# Substitutions in a nanobody against a YCII-related protein

The target was a YCII-related domain-containing protein from an Anaerolineae bacterium.

Target sequence: MYVINYTPGAAWIAGQSISDQPLMEHSSYLQQLFDEQRLLFAGPFLDNAGGMAIISVQNEVEAQAIVNCDPAVVNQIFQASLHPWLTLFDSHAGKSLKSRSANEA

Starting nanobody, numbered sequentially along the chain: QVQLQESGGGLEQAGDSLRLSCAASGLTFSNYISGWFRQAPGKEREFVAYIVSTSGTTYYTNSVKGRFTISRDNAKNTVYLQMNSLKPEDTAVYYCARRDWWGLPREEKSYQYWGQGTQVTVSS

Computed backbone of the complex, before any changes:
Amino acid sequence: MYVINYTPGAAWIAGQSISDQPLMEHSSYLQQLFDEQRLLFAGPFLDNAGGMAIISVQNEVEAQAIVNCDPAVVNQIFQASLHPWLTLFDSHAGKSLKSRSANEA
Amino acid sequence: QVQLQESGGGLEQAGDSLRLSCAASGLTFSNYISGWFRQAPGKEREFVAYIVSTSGTTYYTNSVKGRFTISRDNAKNTVYLQMNSLKPEDTAVYYCARRDWWGLPREEKSYQYWGQGTQVTVSS
Repeated sequence: MYVINYTPGAAWIAGQSISDQPLMEHSSYLQQLFDEQRLLFAGPFLDNAGGMAIISVQNEVEAQAIVNCDPAVVNQIFQASLHPWLTLFDSHAGKSLKSRSANEA
Repeated sequence: QVQLQESGGGLEQAGDSLRLSCAASGLTFSNYISGWFRQAPGKEREFVAYIVSTSGTTYYTNSVKGRFTISRDNAKNTVYLQMNSLKPEDTAVYYCARRDWWGLPREEKSYQYWGQGTQVTVSS
């Protein structure tokens, strides 16, 4: 698995929240990766620091290609760092995501 | 495009319950956030609650926490707001909203699609 960490890039509109950034193509791109089962988790940080994604792909070459083709990275709205990741603590090991409660704050 | 239609508003007494519905039609996505906002007379529109379509994760403003429950029925493309223990302070026009893009879900400006609003009036 790989972690993509997104932070404001050179084209980020200064002084504005992530809600004001032109991220429509980025969201469509992530939806495509999700439909292809290559995206496990993604979303914005609620403190306006950016966002992250966790991708499931075969190797770092494939993971870097995903980052390089991301419209938010291409358009410099985000800059991105890519990290190969080992899950050491997993409270959901052996659990279905369908059984997770939606009401925990 | 997506169109949202609220229903279920009305006149209630304090302590009563009411359920609002928000039916979505048109071109829809499987991954979305739906929110409820409300606007009391003479006040700015304020955030009430949101739900994430896939995970079912919910969040509530403090004044409604424990009294209101947001839920969704993905098969009917409908989001609900169950309002229990109503107070006169809950009197407002309630709007549902939806967004398919990254944004902060408590900010009304992050929402692309809005309903027309439904009036909820709570008498003491």

Every structure and binding effect described here was computed rather than measured.

(1) The first mutant carried E to L at position 107 and K to T at position 109. Computed against the starting nanobody, the initial template, it was strongly negative for binding. In the binder's CDR3 loop, E107 had hydrogen-bonded to target S17 and S19, while K109 had formed a salt bridge with target D20. The mutant could not be placed reliably, plausibly because leucine and threonine could not replace those interactions.

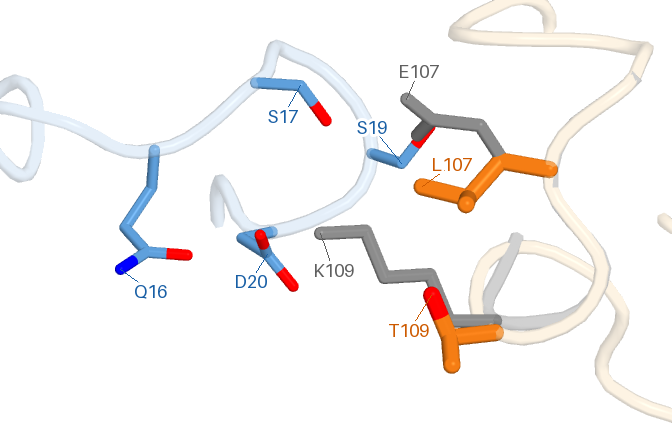
K to T at position 109 and E to L at position 107 are overlaid on the template pose, with old side chains gray, new ones orange, and target Q16, S17, S19 and D20 blue. Each close-up shows one of several predicted models, with close polar atoms joined by dashes; the text counts only contacts that most of the models share.

(2) After N to Y at position 31, W to M at position 101, G to M at position 103 and P to I at position 105, predicted affinity was far lower. Binder N31 had contacted target Q31 and F34, while binder W101 and P105 had rested on target M24 and L46, respectively. No dependable complex emerged. Crowding at position 103 was one possible cause among several.

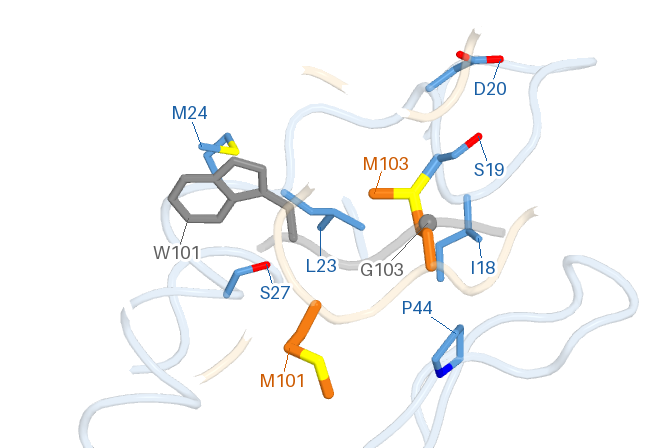
G to M at position 103 and W to M at position 101 appear near target I18, S19, M24 and P44.

(3) For F to S at position 29 and N to T at position 31, both in CDR1, predicted affinity was improved. Binder F29 had made no persistent contact, whereas S29 grazed target Q31. Binder T31 kept the hydrogen bond to target Q31 but gave up packing against target F34. Small hydroxyl side chains may have suited this glutamine, though neither substitution was tested alone. This mutant became the template.

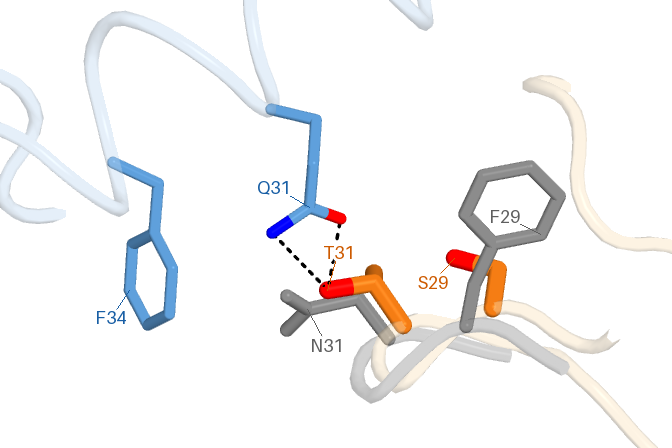
N to T at position 31 and F to S at position 29 appear with target Q31 and F34.

(4) The prediction for S to A at position 110 and Q to N at position 112 was that binding went up. In CDR3, residue 110 only brushed target S19 before and after, and residue 112 never held a contact, so the contacts did not explain the gain. Both substitutions were carried forward.

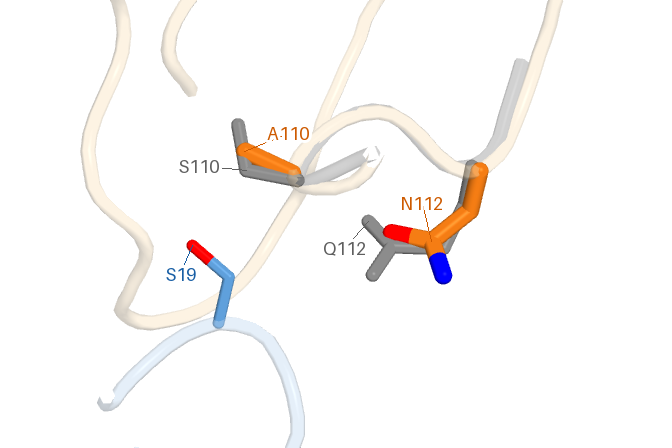
S to A at position 110 and Q to N at position 112 appear with target S19.

(5) With the template as the baseline, S to D at position 29, G to M at position 103, L to F at position 104 and E to A at position 107 sharply lowered predicted affinity. Binder L104 had lain against target I18, L46 and N48. The mutant had no convincing pose, perhaps because it enlarged neighboring loop residues while removing the carboxylate that bonded to target S17 and S19.

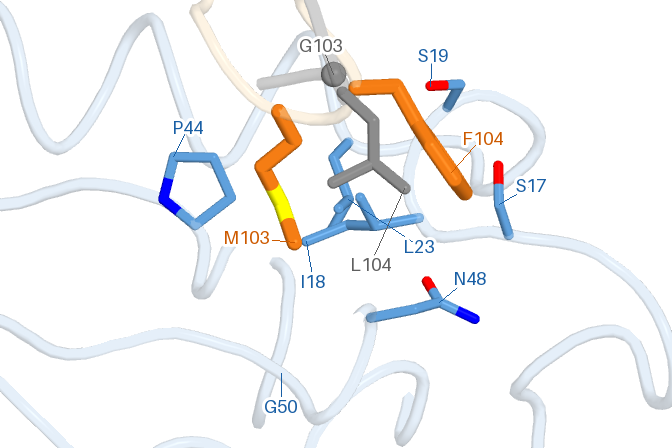
L to F at position 104 and G to M at position 103 are overlaid on the template pose near target I18, S19, P44 and N48.

(6) Computed against the template, S to F at position 29 and T to N at position 31 were strongly negative for binding. This reversal restored packing between binder N31 and target F34, but residue 29 lost touch with target Q31, and binder R99 lost its hydrogen bond to the backbone of target S19. The result again favored the smaller CDR1 pair, which stayed.

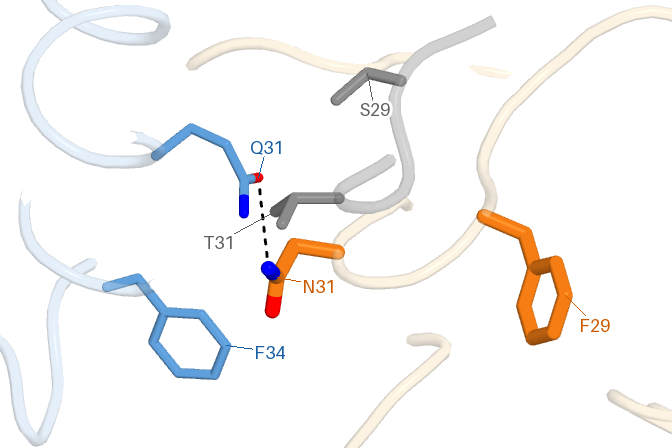
T to N at position 31 and S to F at position 29 appear with target Q31 and F34.

(7) After S to T at position 29 and L to G at position 104, modelled affinity was much lower, and the binder's placement was uncertain. Serine to threonine is a mild change, so the likelier cause was removal of the leucine side chain that had covered hydrophobic target residues I18 and L46.

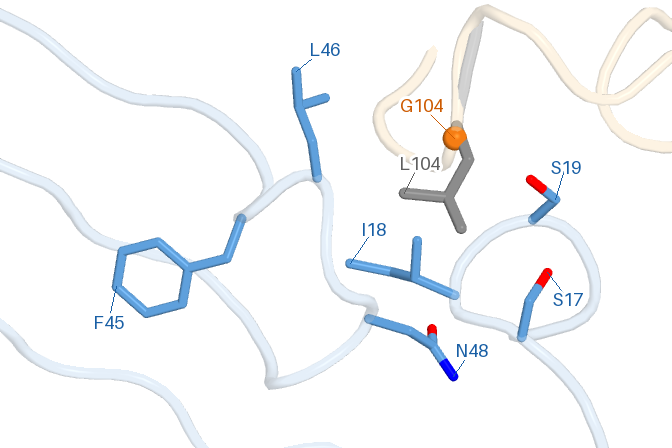
L to G at position 104 is overlaid on the template pose near target I18, S19, L46 and N48.

(8) For S to F at position 29, S to R at position 30, W to F at position 101 and G to A at position 103, predicted affinity was essentially unaltered. Binder residue 30 traded its hydrogen bond to target Q31 for packing there and a salt bridge with target D35. Binder F101 covered target L23 and M24 as tryptophan had, and A103 leaned on target S19, while F29 lost contact. Gains and losses may have cancelled, and the template was kept.

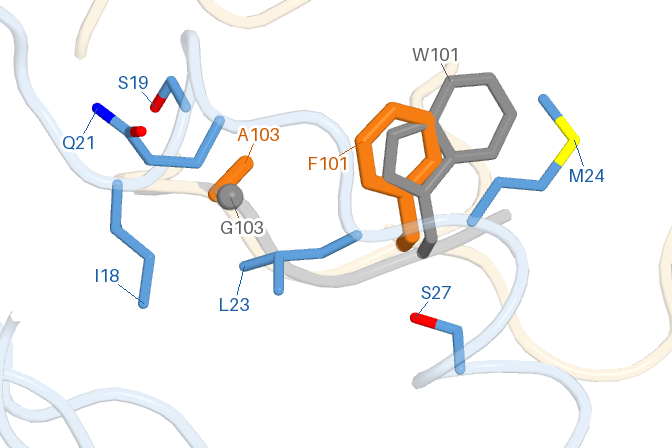
W to F at position 101 and G to A at position 103 appear near target S19, L23 and M24.

(9) The prediction for W to F at position 102 and L to Y at position 104 was that binding fell steeply. Binder W102 had occupied a pocket lined by target Y6, I18, H26, L30, A42, G43, P44, G51 and F78. No reliable pose remained. Phenylalanine probably underfilled this largely nonpolar space, although the tyrosine may also have contributed.

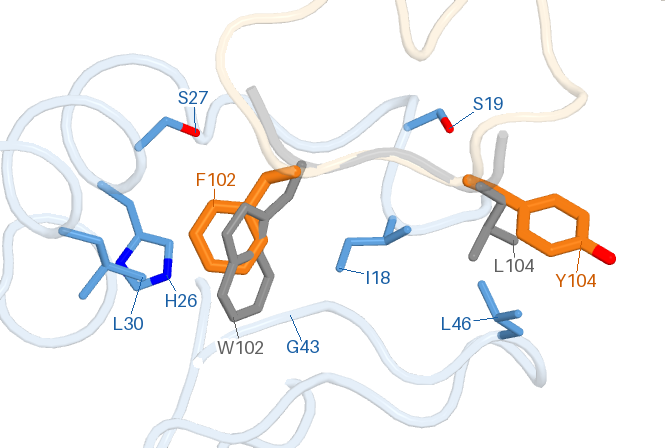
W to F at position 102 and L to Y at position 104 appear near target I18, H26, L30 and L46.

(10) Relative to the template, I to V at position 33, R to Y at position 99, W to N at position 101 and R to E at position 106 raised predicted affinity. Binder N101 still lay against target L23 and M24, and added hydrogen bonds to target S27 and the M24 backbone. Binder residue 99 lost its contact with target S19, residues 33 and 106 stayed off the interface, and W102 exchanged target I18 for L23. The new bonds may have helped, but the gain belonged to the whole set, which became the template.

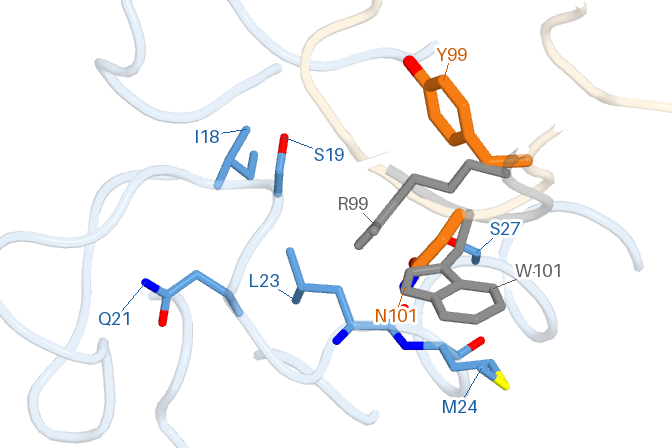
W to N at position 101 and R to Y at position 99 appear near target S19, L23, M24 and S27.

(11) Computed against this template, T to R at position 58 and W to Q at position 102 were strongly negative for binding, with no trustworthy complex. Binder T58, in CDR2, had made no lasting contact. That pointed to position 102, where a smaller, polar glutamine would poorly replace the buried indole ring.

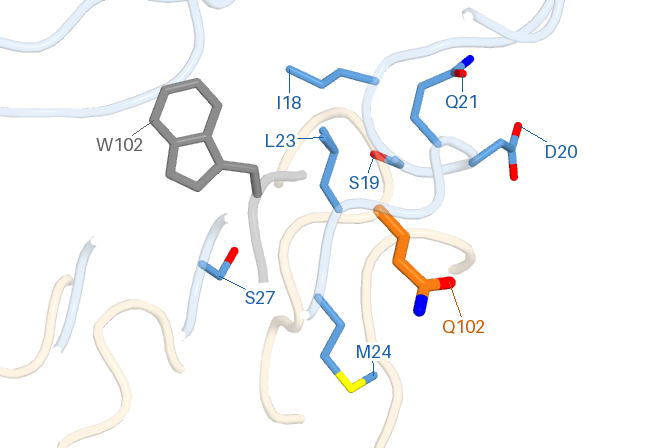
W to Q at position 102 is overlaid on the template pose near target I18, L23, M24 and S27.

(12) After Y to M at position 99 and N to F at position 101, predicted affinity was about the same, and the template stayed. Binder residue 99 remained out of contact. F101 retained packing on target M24 but lost target L23 and the hydrogen bonds, while binder W102 shifted from target L23 back to I18. The asparagine's bonds therefore appeared dispensable.

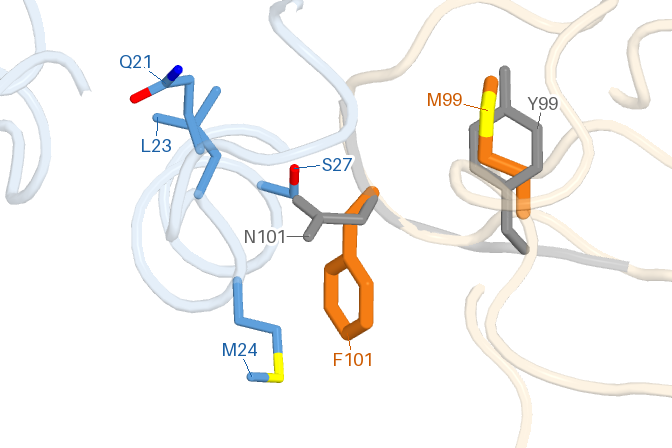
N to F at position 101 and Y to M at position 99 appear near target L23, M24 and S27.

(13) For S to H at position 30 and L to Y at position 104, predicted affinity was compromised. Binder Y104 reached further than leucine, adding packing on target S17 and N48 and hydrogen bonds to target N48 and the F45 backbone. However, binder residue 30 lost its hydrogen bond to target Q31, and P105 came off target L46. Those losses may have outweighed the added contacts.

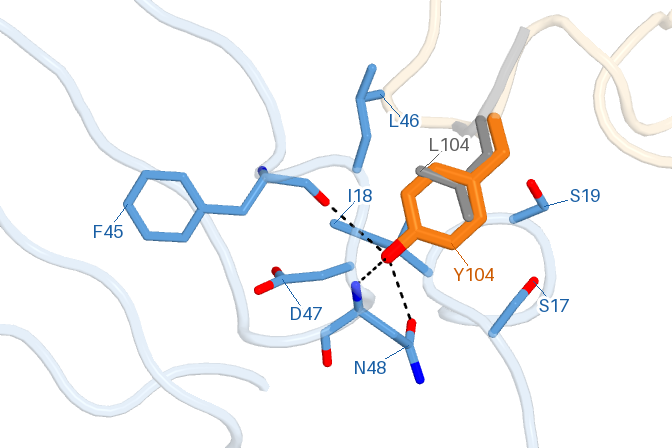
L to Y at position 104 appears with target S17, I18, F45, L46 and N48.

(14) The prediction for Y to L at position 50, S to E at position 55, Y to E at position 59 and L to H at position 104 was that binding went down. The CDR2 substitutions removed only a glancing contact between binder Y50 and target L46. Binder H104 kept target S19 and L46 but lost I18, which binder W102 picked up. Histidine's polarity may have suited this patch less well, though the added CDR2 charges could also have mattered.

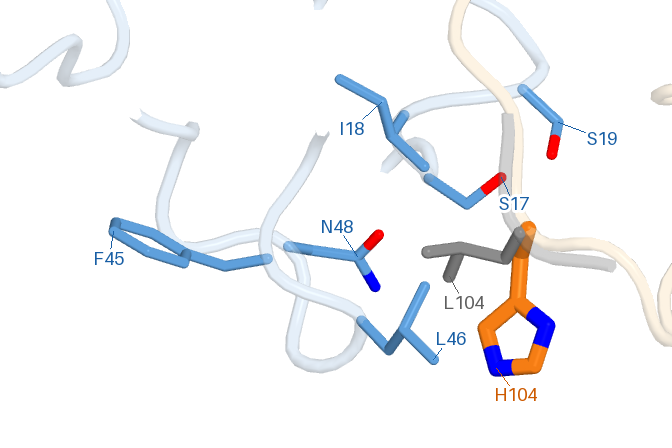
L to H at position 104 appears with target I18, S19 and L46.

(15) With the template as the baseline, S to A at position 55 and G to L at position 103 greatly lowered predicted affinity. Binder residue 55 stayed clear of the target. G103 had skimmed target I18, S19 and P44, whereas leucine pressed on S19. A bulky residue between binder W102 and L104 may have disturbed how the loop sat.

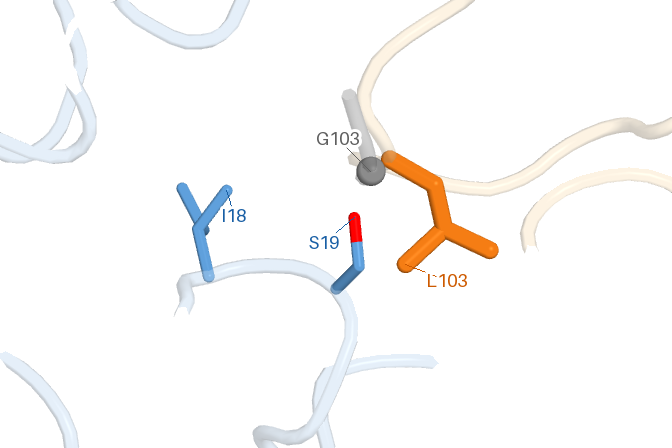
G to L at position 103 appears with target I18 and S19.

(16) Computed against the template, N to D at position 101 and P to L at position 105 were strongly negative for binding, and the pose was unresolved. Aspartate would put a charge beside target L23 and M24 and lacks asparagine's side-chain hydrogen-bond donor. Losing the proline that rested on target L46 could also have loosened the loop.

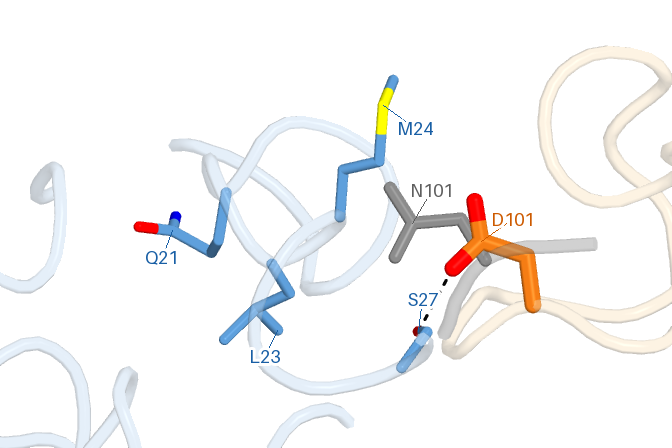
N to D at position 101 appears with target Q21, L23, M24 and S27.

(17) After T to S at position 31 and G to D at position 103, expected affinity was far lower, with no credible pose. Serine retains a hydroxyl that could bond to target Q31 as threonine had. The likelier problem was added bulk and charge near target I18 and P44.

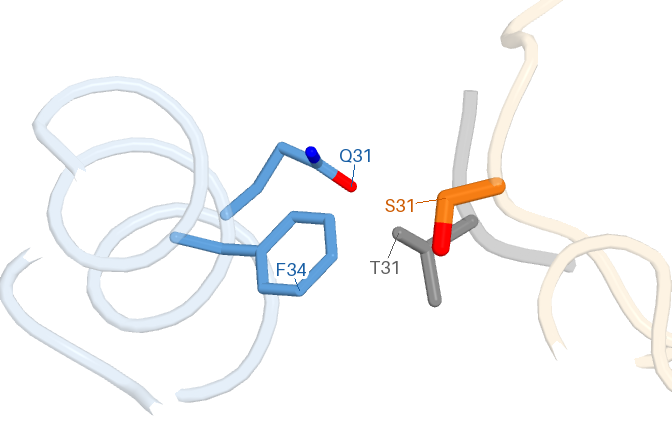
T to S at position 31 is overlaid on the template pose near target Q31 and F34.

(18) For G to N at position 56 and E to T at position 107, predicted affinity was compromised. Binder N56 gained only a faint contact with target A102. T107, shorter than glutamate and uncharged, lost the hydrogen bonds to target S17 and S19, which probably contributed. Binder K109 also lost packing on target S19, and W102 on target L23.

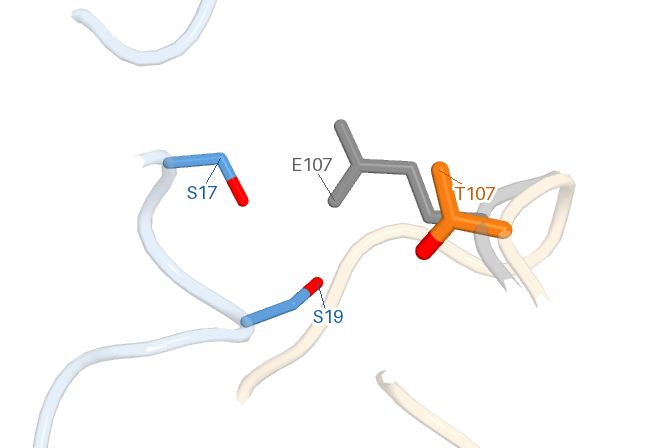
E to T at position 107 appears with target S17 and S19.

The best design overall was mutant 10, which also carried the substitutions of mutants 3 and 4. It was predicted to bind far better than the starting nanobody, with a confidently modelled interface.

Final sequence: QVQLQESGGGLEQAGDSLRLSCAASGLTSSTYVSGWFRQAPGKEREFVAYIVSTSGTTYYTNSVKGRFTISRDNAKNTVYLQMNSLKPEDTAVYYCARYDNWGLPEEEKAYNYWGQGTQVTVSS

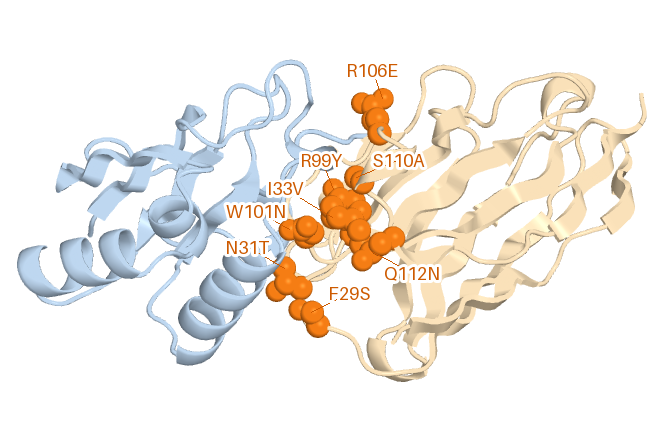
The final complex shows the target in pale blue and the binder in pale orange, with side chains that differ from the start as orange spheres.

The predictions favored a binder centered on CDR3, with tryptophan at position 102 filling the target's pocket, glycine at 103, leucine at 104 against target I18 and L46, and proline at 105 against target L46. Beside this core, they favored binder E107 bonding to target S17 and S19, and binder K109 pairing with target D20. Position 101 accommodated asparagine or an aromatic residue against target M24. In CDR1, small hydroxyl residues at positions 29 to 31 were favored, all hydrogen-bonding to target Q31 in the final model.

The predictions disfavored replacing binder W102, L104, P105 or E107, putting aspartate at position 101, or placing anything larger than alanine at 103. Each of these substitutions came with others, so their individual costs remained inferences.